Scientist: The target is a bacterial class III aminotransferase, with this sequence: MAAMAARSEVLEVFAREVPYFNTFGGNPVSMAAAGAVLDVIEDEELMANAARVGTALRDELTRMAADDPRIGDVRGAGLYVGVEMVTDRESAGPDRAAAHDLVNAMRDRKVLISVCGAQGSVLKVRPPLVFSLSDVDWFCTEFADALRELR

The starting binder is a nanobody: QVQLQESGGGLVQAGGSLRLSCAASGTIDRIHIMGWYRQAPGKEREFVATIYRLGLAEYADSVKGRFTISRDNAKNTVYLQMNSLKPEDTAVYYCAVSLENVRILSDGTGYWGQGTQVTVSS

Backbone model:
Amino acid sequence: MAAMAARSEVLEVFAREVPYFNTFGGNPVSMAAAGAVLDVIEDEELMANAARVGTALRDELTRMAADDPRIGDVRGAGLYVGVEMVTDRESAGPDRAAAHDLVNAMRDRKVLISVCGAQGSVLKVRPPLVFSLSDVDWFCTEFADALRELR
Amino acid sequence: QVQLQESGGGLVQAGGSLRLSCAASGTIDRIHIMGWYRQAPGKEREFVATIYRLGLAEYADSVKGRFTISRDNAKNTVYLQMNSLKPEDTAVYYCAVSLENVRILSDGTGYWGQGTQVTVSS
């Protein structure tokens, strides 16, 4: 694994926003992991996009969580987003089955996401750096429809 | 099929405001993308603003801070609030929608209204 360097302000944003994700090697998502993109000055537009679009993605998923007790938490930084599935809001017990059902429903909709977390109950959503607001609208529309179908 | 009806155009003094509306009707399950374009005489049609079904919006640089796009999904209606109008904003304004979350606003992929004239006098 080659070490990668990034501008400190980008790493600080990732560190603040993604405390519970592990990448390969057990580090938080905010760390420069294998395959992490080095941030250079000419890539500031890509990083600004990732921050803006990632915030839109997290905000929309958080709005869905307010209306759906199967979602216990939405967290992340930039384009790294985690959605924790729970059996109920009060116990916050991990719901591995709901997470896997949602992964399968999204796959049927041509959207590939995965699970993570010790109990396999956290949906890992990591879009490409070129993700757009149109893509957020599309993803969240499919996600909402998938949640509705699994009721 | 989808039909679009724009309204709200007219003549206004520079610095003034107008609000455009566009209602979509017909056989519609859901509209993913709604937007506004404009065309001044002798110029190509240009992007003004777009709004996605969930409320996220994008604007041309020339109108940021002055124009606000919004939509009412229950009425399949999109609005364009135009403030601090300039003579350069004079154009026919076209409403456009797409039922799919793909490229909109080309003749092959979207539905377009007939346009409404906006004239800003100095």

Where do they meet?

Colleague: Mainly on the target's helix from Leu133 to Asp145, the loop just before it, and a neighboring helix carrying Ala56 and Glu60. The site mixes acidic side chains with hydrophobic ones. The nanobody's CDR2 loop lies across both helices, with CDR1 and CDR3 adding contacts. Numbering is sequential along each chain, rather than by an antibody scheme. All structures and binding effects here are computed, and none has been tested experimentally.

Scientist: What happens with phenylalanine in place of Tyr52 and alanine in place of Leu56, both in CDR2?

Colleague: Predicted binding is weaker. Tyr52 rests against the target's Leu133, Ser134 and Asp137, and Leu56 against its Ala56, Leu133 and Val136. The new design has no reliable pose, and either the missing hydroxyl or the lost hydrophobic bulk could be responsible. The parent sequence, meaning the best design so far, stays unchanged.

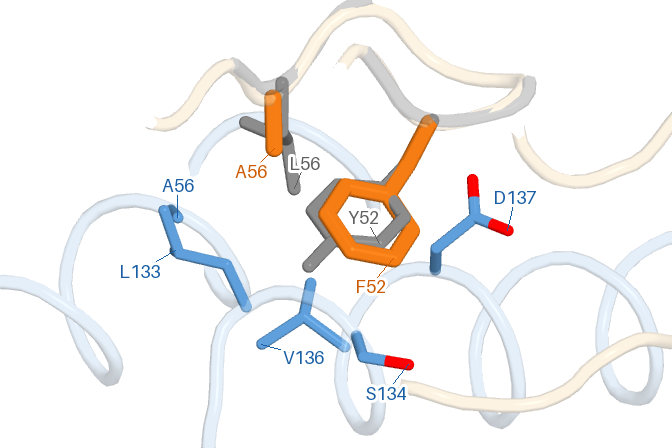
Phenylalanine in place of Tyr52 and alanine in place of Leu56, with old side chains gray, new ones orange, and target residues including Ala56, Leu133 and Asp137 blue. In every panel, a dashed line is a polar contact in that particular model; the text counts only contacts that most of the models share.

Scientist: And arginine in place of Asn101, in CDR3?

Colleague: Predicted binding is about the same, so asparagine stays. It hydrogen-bonds to the target's Ser134 and lies against Trp138. Arginine keeps the Trp138 contact but trades the hydrogen bonds for a salt bridge to the target's Glu142, apparently an even exchange.

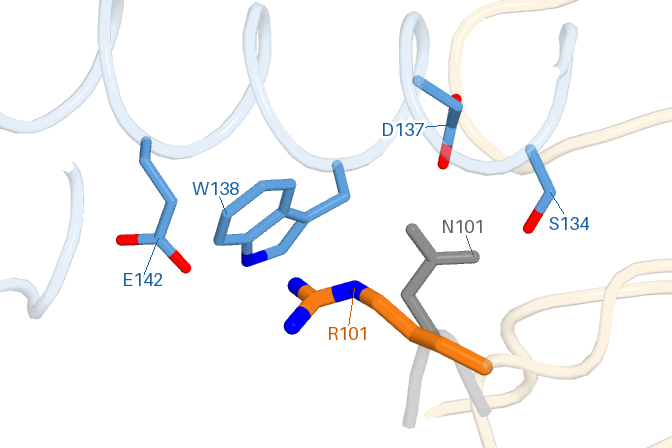
Arginine in place of Asn101, with the target's Ser134, Trp138 and Glu142.

Scientist: What about phenylalanine in place of His32, in CDR1?

Colleague: It is predicted to be harmless, but brings no gain and is not kept. Histidine only grazes the target's Asp137 and Thr141, and phenylalanine only Asp137, so probably neither ring contributes much.

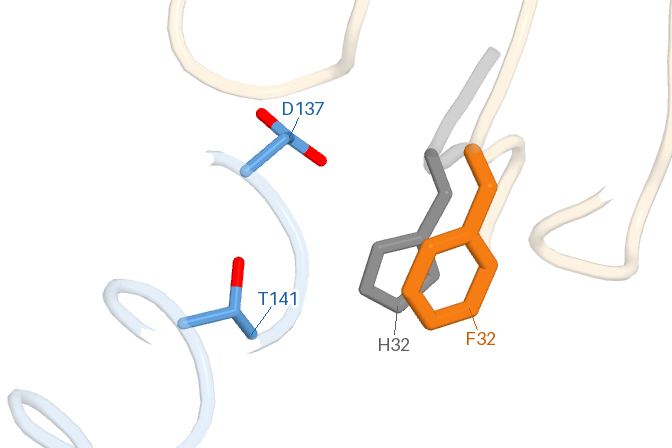
Phenylalanine in place of His32, with the target's Asp137 and Thr141.

Scientist: Suppose CDR2 has serine in place of Arg53 and glycine in place of Glu58.

Colleague: That design is predicted to bind much more weakly. In the parent sequence, Arg53 hydrogen-bonds through its backbone to the target's Asp137, and Glu58 leans on the target's Leu133. With the replacements, no convincing complex emerges. Smaller residues may loosen the loop, but their effects cannot be separated.

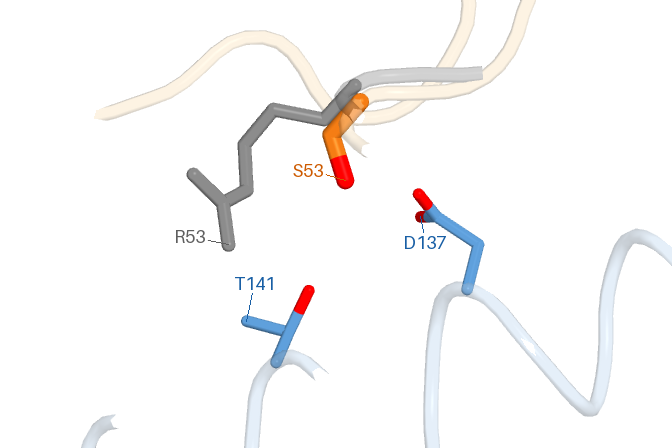
Serine in place of Arg53, with the target's Asp137 and Thr141.

Scientist: How does glutamate in place of Arg30 fare?

Colleague: It is predicted to be harmful. This CDR1 arginine forms a salt bridge with the target's Asp145, despite lying near the target's positive Arg148. Glutamate leaves the pose uncertain, plausibly because it turns the attraction to Asp145 into repulsion.

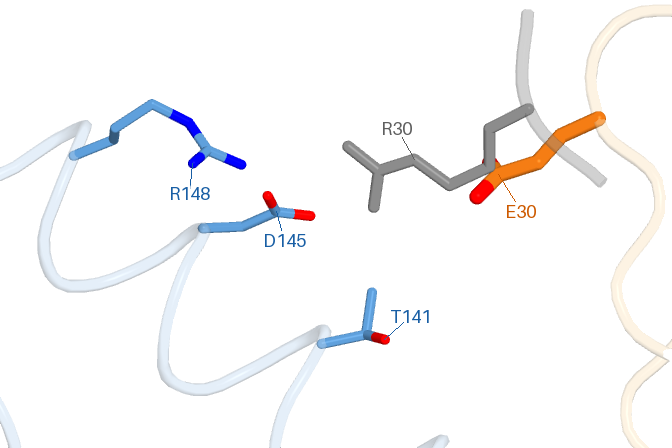
Glutamate in place of Arg30, with the target's Asp145 and Arg148.

Scientist: And arginine in place of Leu54, in CDR2?

Colleague: Predicted binding is stronger, and this becomes the parent sequence. Leucine sits against the target's Glu60, Asp137 and Cys140, with a backbone hydrogen bond to Asp137. Arginine preserves the Asp137 and Cys140 contacts and forms a salt bridge with Glu60. Its long stem seems to do leucine's packing while its charged tip suits the acidic surroundings.

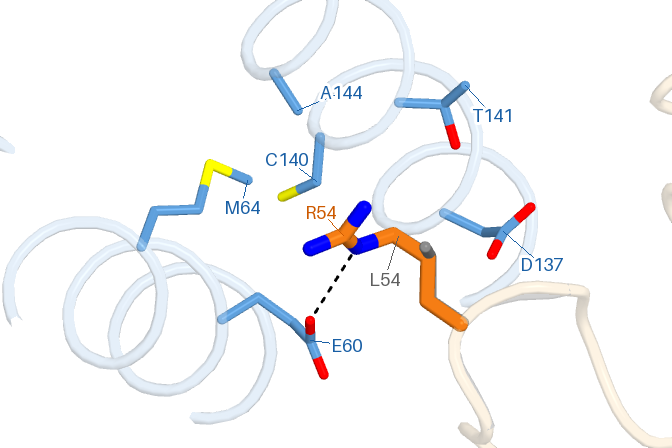
Arginine in place of Leu54, with the target's Glu60, Asp137 and Cys140.

Scientist: What does methionine in place of Leu56 do?

Colleague: It leaves predicted binding essentially unchanged, and leucine stays. Leucine now touches the target's Ala56 and Val136, whereas methionine touches its Leu133, Val136 and Asp137. A flexible hydrophobic chain of similar size appears to serve equally well.

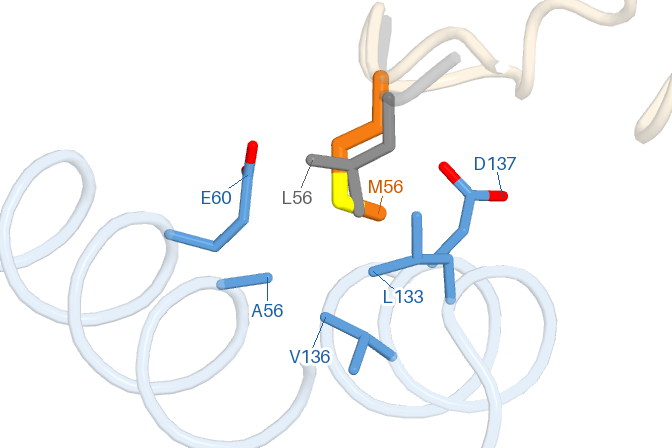
Methionine in place of Leu56, with the target's Ala56, Leu133 and Val136.

Scientist: What about tryptophan in place of Asn101?

Colleague: The design is predicted to bind more tightly and is carried forward. The hydrogen bonds to the target's Ser134 go, but tryptophan still meets Trp138, and its backbone hydrogen-bonds to the target's Arg16. That bond and the broad ring's packing may explain a gain that arginine does not give here.

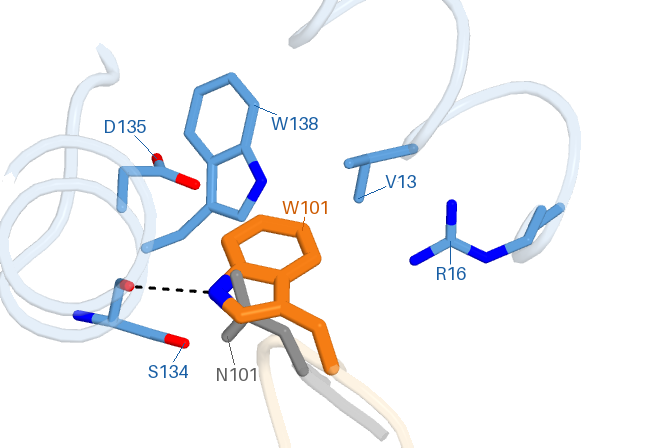
Tryptophan in place of Asn101, with the target's Arg16, Ser134 and Trp138.

Scientist: Take valine in place of Leu56, together with valine in place of Thr109 in CDR3.

Colleague: Predicted binding is far weaker. Leu56 contacts the target's Ala56 and Val136, while Thr109 has no lasting partner, and the altered nanobody cannot be placed reliably. Valine may be too short at position 56, though an effect on CDR3 is also possible.

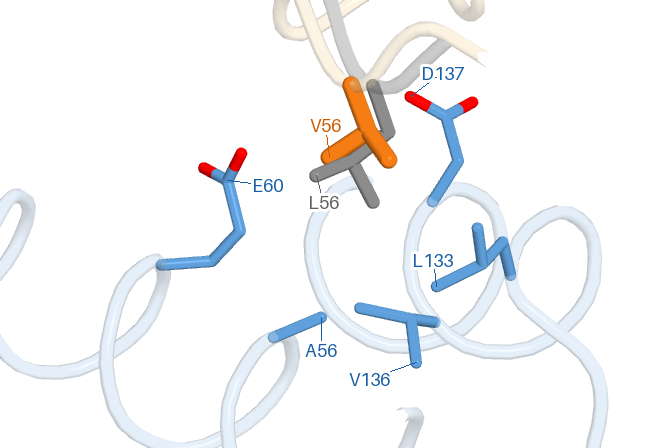
Valine in place of Leu56, with the target's Ala56 and Val136.

Scientist: And histidine in place of Arg54?

Colleague: That is predicted to be very harmful. Histidine touches the target's Glu60 and hydrogen-bonds to its Asp137, but the salt bridge and the Cys140 contact disappear. The nanobody also shifts, bringing Leu56 against the target's Leu133. A shorter, mostly neutral polar ring probably matches neither arginine's charge nor leucine's packing.

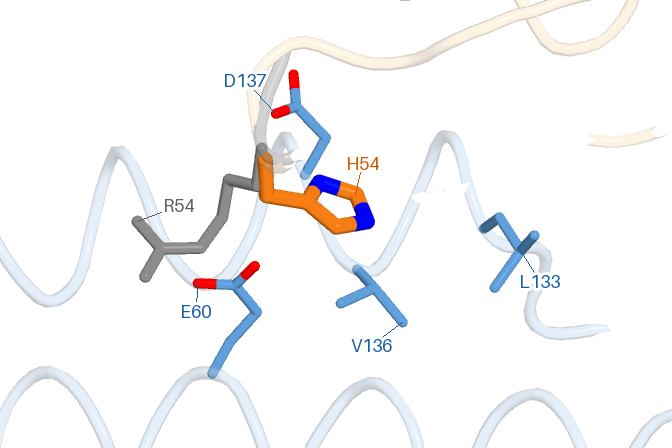
Histidine in place of Arg54, with the target's Glu60 and Asp137.

Scientist: What comes of tyrosine in place of Leu56 with isoleucine in place of Arg103?

Colleague: The design is predicted to bind much more weakly, and its pose is unresolved. Arg103, in CDR3, makes a salt bridge to the target's Asp135 and a hydrogen bond to the backbone of its Val130. Isoleucine removes that charge, while tyrosine may crowd leucine's spot by the target's Ala56 and Val136. Either could matter.

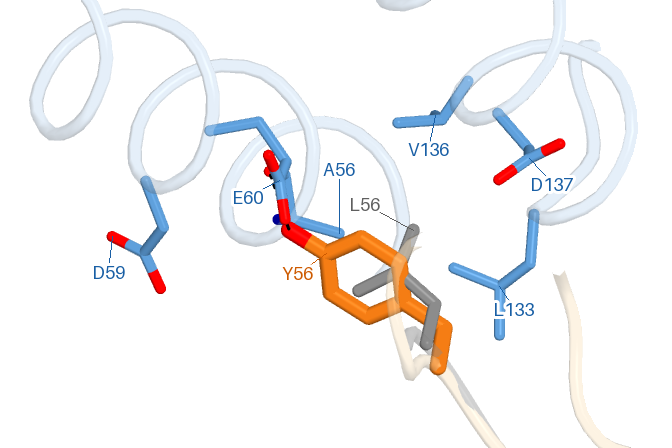
Tyrosine in place of Leu56, with the target's Ala56, Glu60 and Val136.

Scientist: How about tyrosine in place of Arg53 with histidine in place of Arg54?

Colleague: Predicted binding is weaker than for the parent sequence. Both positions keep their backbone hydrogen bonds to the target's Asp137. Histidine gains a hydrogen bond to the target's Thr141 but loses Glu60 and Cys140. The setback is smaller than with histidine alone, suggesting that tyrosine partly compensates.

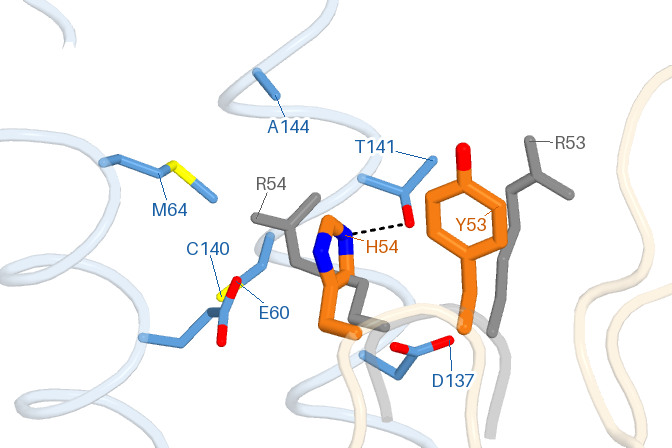
Tyrosine in place of Arg53 and histidine in place of Arg54, with the target's Glu60, Asp137 and Thr141.

Scientist: And proline in place of His32, with phenylalanine in place of Gly110 in CDR3?

Colleague: The pair is predicted to be helpful, and both join the parent sequence. Position 32 still only brushes the target's Asp137, and position 110 has no persistent contact before or after. Elsewhere, Arg30 gains a salt bridge to the target's Glu142 and is no longer near its Arg148. Trp101 gains a hydrogen bond to Asp137, while Arg103 loses its bond to the target's Val130. The effect may come through loop shape, and neither replacement can be credited alone.

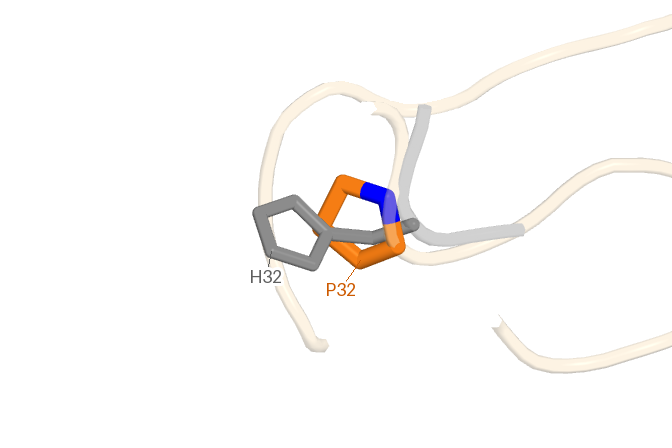
Proline in place of His32, with no target residue near enough to draw.

Scientist: What about serine in place of both Pro32 and Arg54?

Colleague: Predicted binding is much weaker, with no dependable pose. Proline scarcely reaches the target, whereas Arg54 engages its Glu60, Asp137 and Cys140. Losing arginine's reach and charge is a plausible cause, but losing proline's rigidity may contribute.

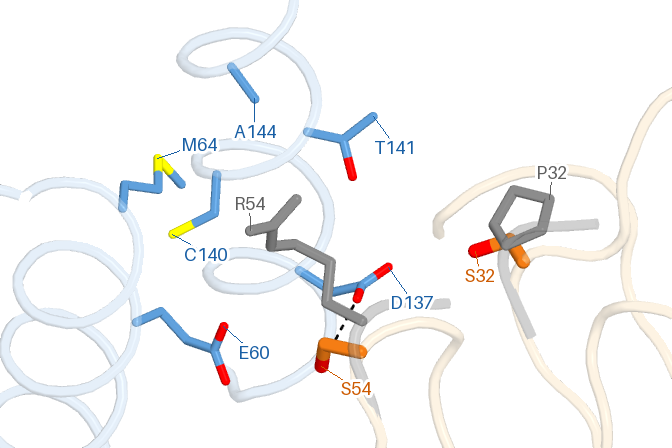
Serine in place of Pro32 and Arg54, with the target's Glu60, Asp137 and Cys140.

Scientist: And glutamate in place of Gly108, in CDR3?

Colleague: It is predicted to be neutral, so glycine remains. Neither residue holds a contact with the target, which probably explains the indifference.

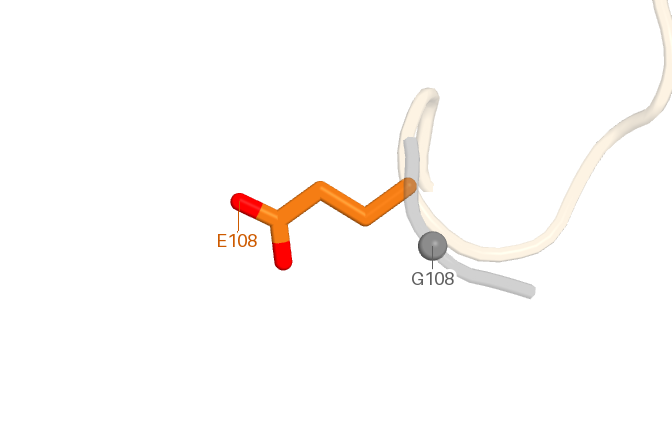
Glutamate in place of Gly108, with no target residue near enough to draw.

Scientist: Suppose there is tyrosine in place of Arg53, with proline in place of Ile104 in CDR3.

Colleague: This design is predicted to bind more tightly and becomes the parent sequence. Position 53 keeps its backbone bond to the target's Asp137, and neither residue at 104 makes a stable contact. Arg103 regains its bond to the target's Val130, while Arg30 loses its bridge to the target's Glu142. These contacts do not clearly explain the gain or show which replacement supplies it.

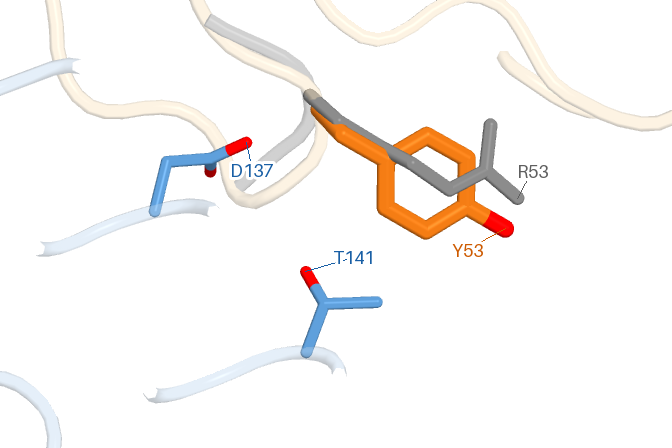
Tyrosine in place of Arg53, with the target's Asp137 and Thr141.

Scientist: What does tyrosine in place of Leu56 do on its own?

Colleague: It makes predicted binding far weaker. Leucine nestles against the target's Ala56, Glu60 and Val136. Tyrosine hydrogen-bonds to the target's Glu60, Arg63 and Ala56 backbone, but leaves Val136, and the nanobody's Arg103 loses contact with the target's Val130 and Ser132. The new bonds apparently cannot make up for a poorer fit.

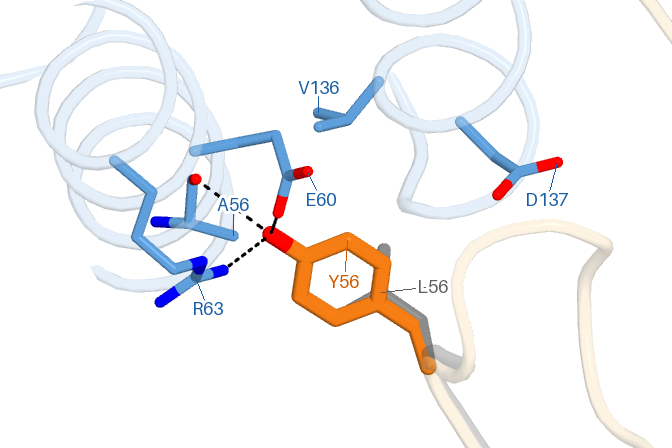
Tyrosine in place of Leu56, with the target's Ala56, Glu60, Arg63 and Val136.

Scientist: Which design is best overall?

Colleague: The one carrying Pro32, Tyr53, Arg54, Trp101, Pro104 and Phe110. It has a confidently modeled interface and is predicted to bind far more tightly than the starting nanobody: QVQLQESGGGLVQAGGSLRLSCAASGTIDRIPIMGWYRQAPGKEREFVATIYYRGLAEYADSVKGRFTISRDNAKNTVYLQMNSLKPEDTAVYYCAVSLEWVRPLSDGTFYWGQGTQVTVSS

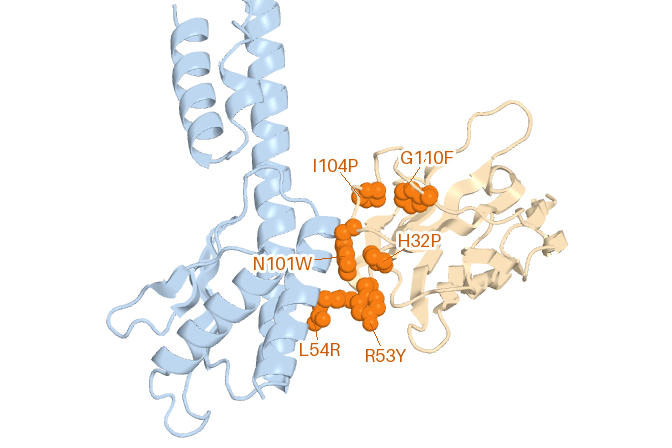
The whole final complex, with the target pale blue, the nanobody pale orange, and side chains that differ from the start as orange spheres.

Scientist: So what does this target want from a binder?

Colleague: The predictions favor long, positive side chains facing its acids: the nanobody's Arg54 at Glu60, Arg30 at Asp145 and Arg103 at Asp135. They also favor a medium-sized hydrophobic residue at 56, leucine or methionine, against the target's Val136, and tryptophan at 101 against its Trp138.

Around these, Tyr52 and Glu58 cover the target's Leu133, and Glu58 pairs with the target's Arg52. The nanobody's backbone bonds to the target's Asp137 from positions 53 and 54, and to its Ser134 from Val102. Pro32 with Phe110, and Tyr53 with Pro104, are favored as pairs, perhaps for shaping the loops.

The predictions argue against glutamate at 30, histidine at 54 and tyrosine at 56, and, less certainly because those replacements come in pairs, against shrinking the CDR2 side chains. They favor new polar contacts where the surrounding packing survives.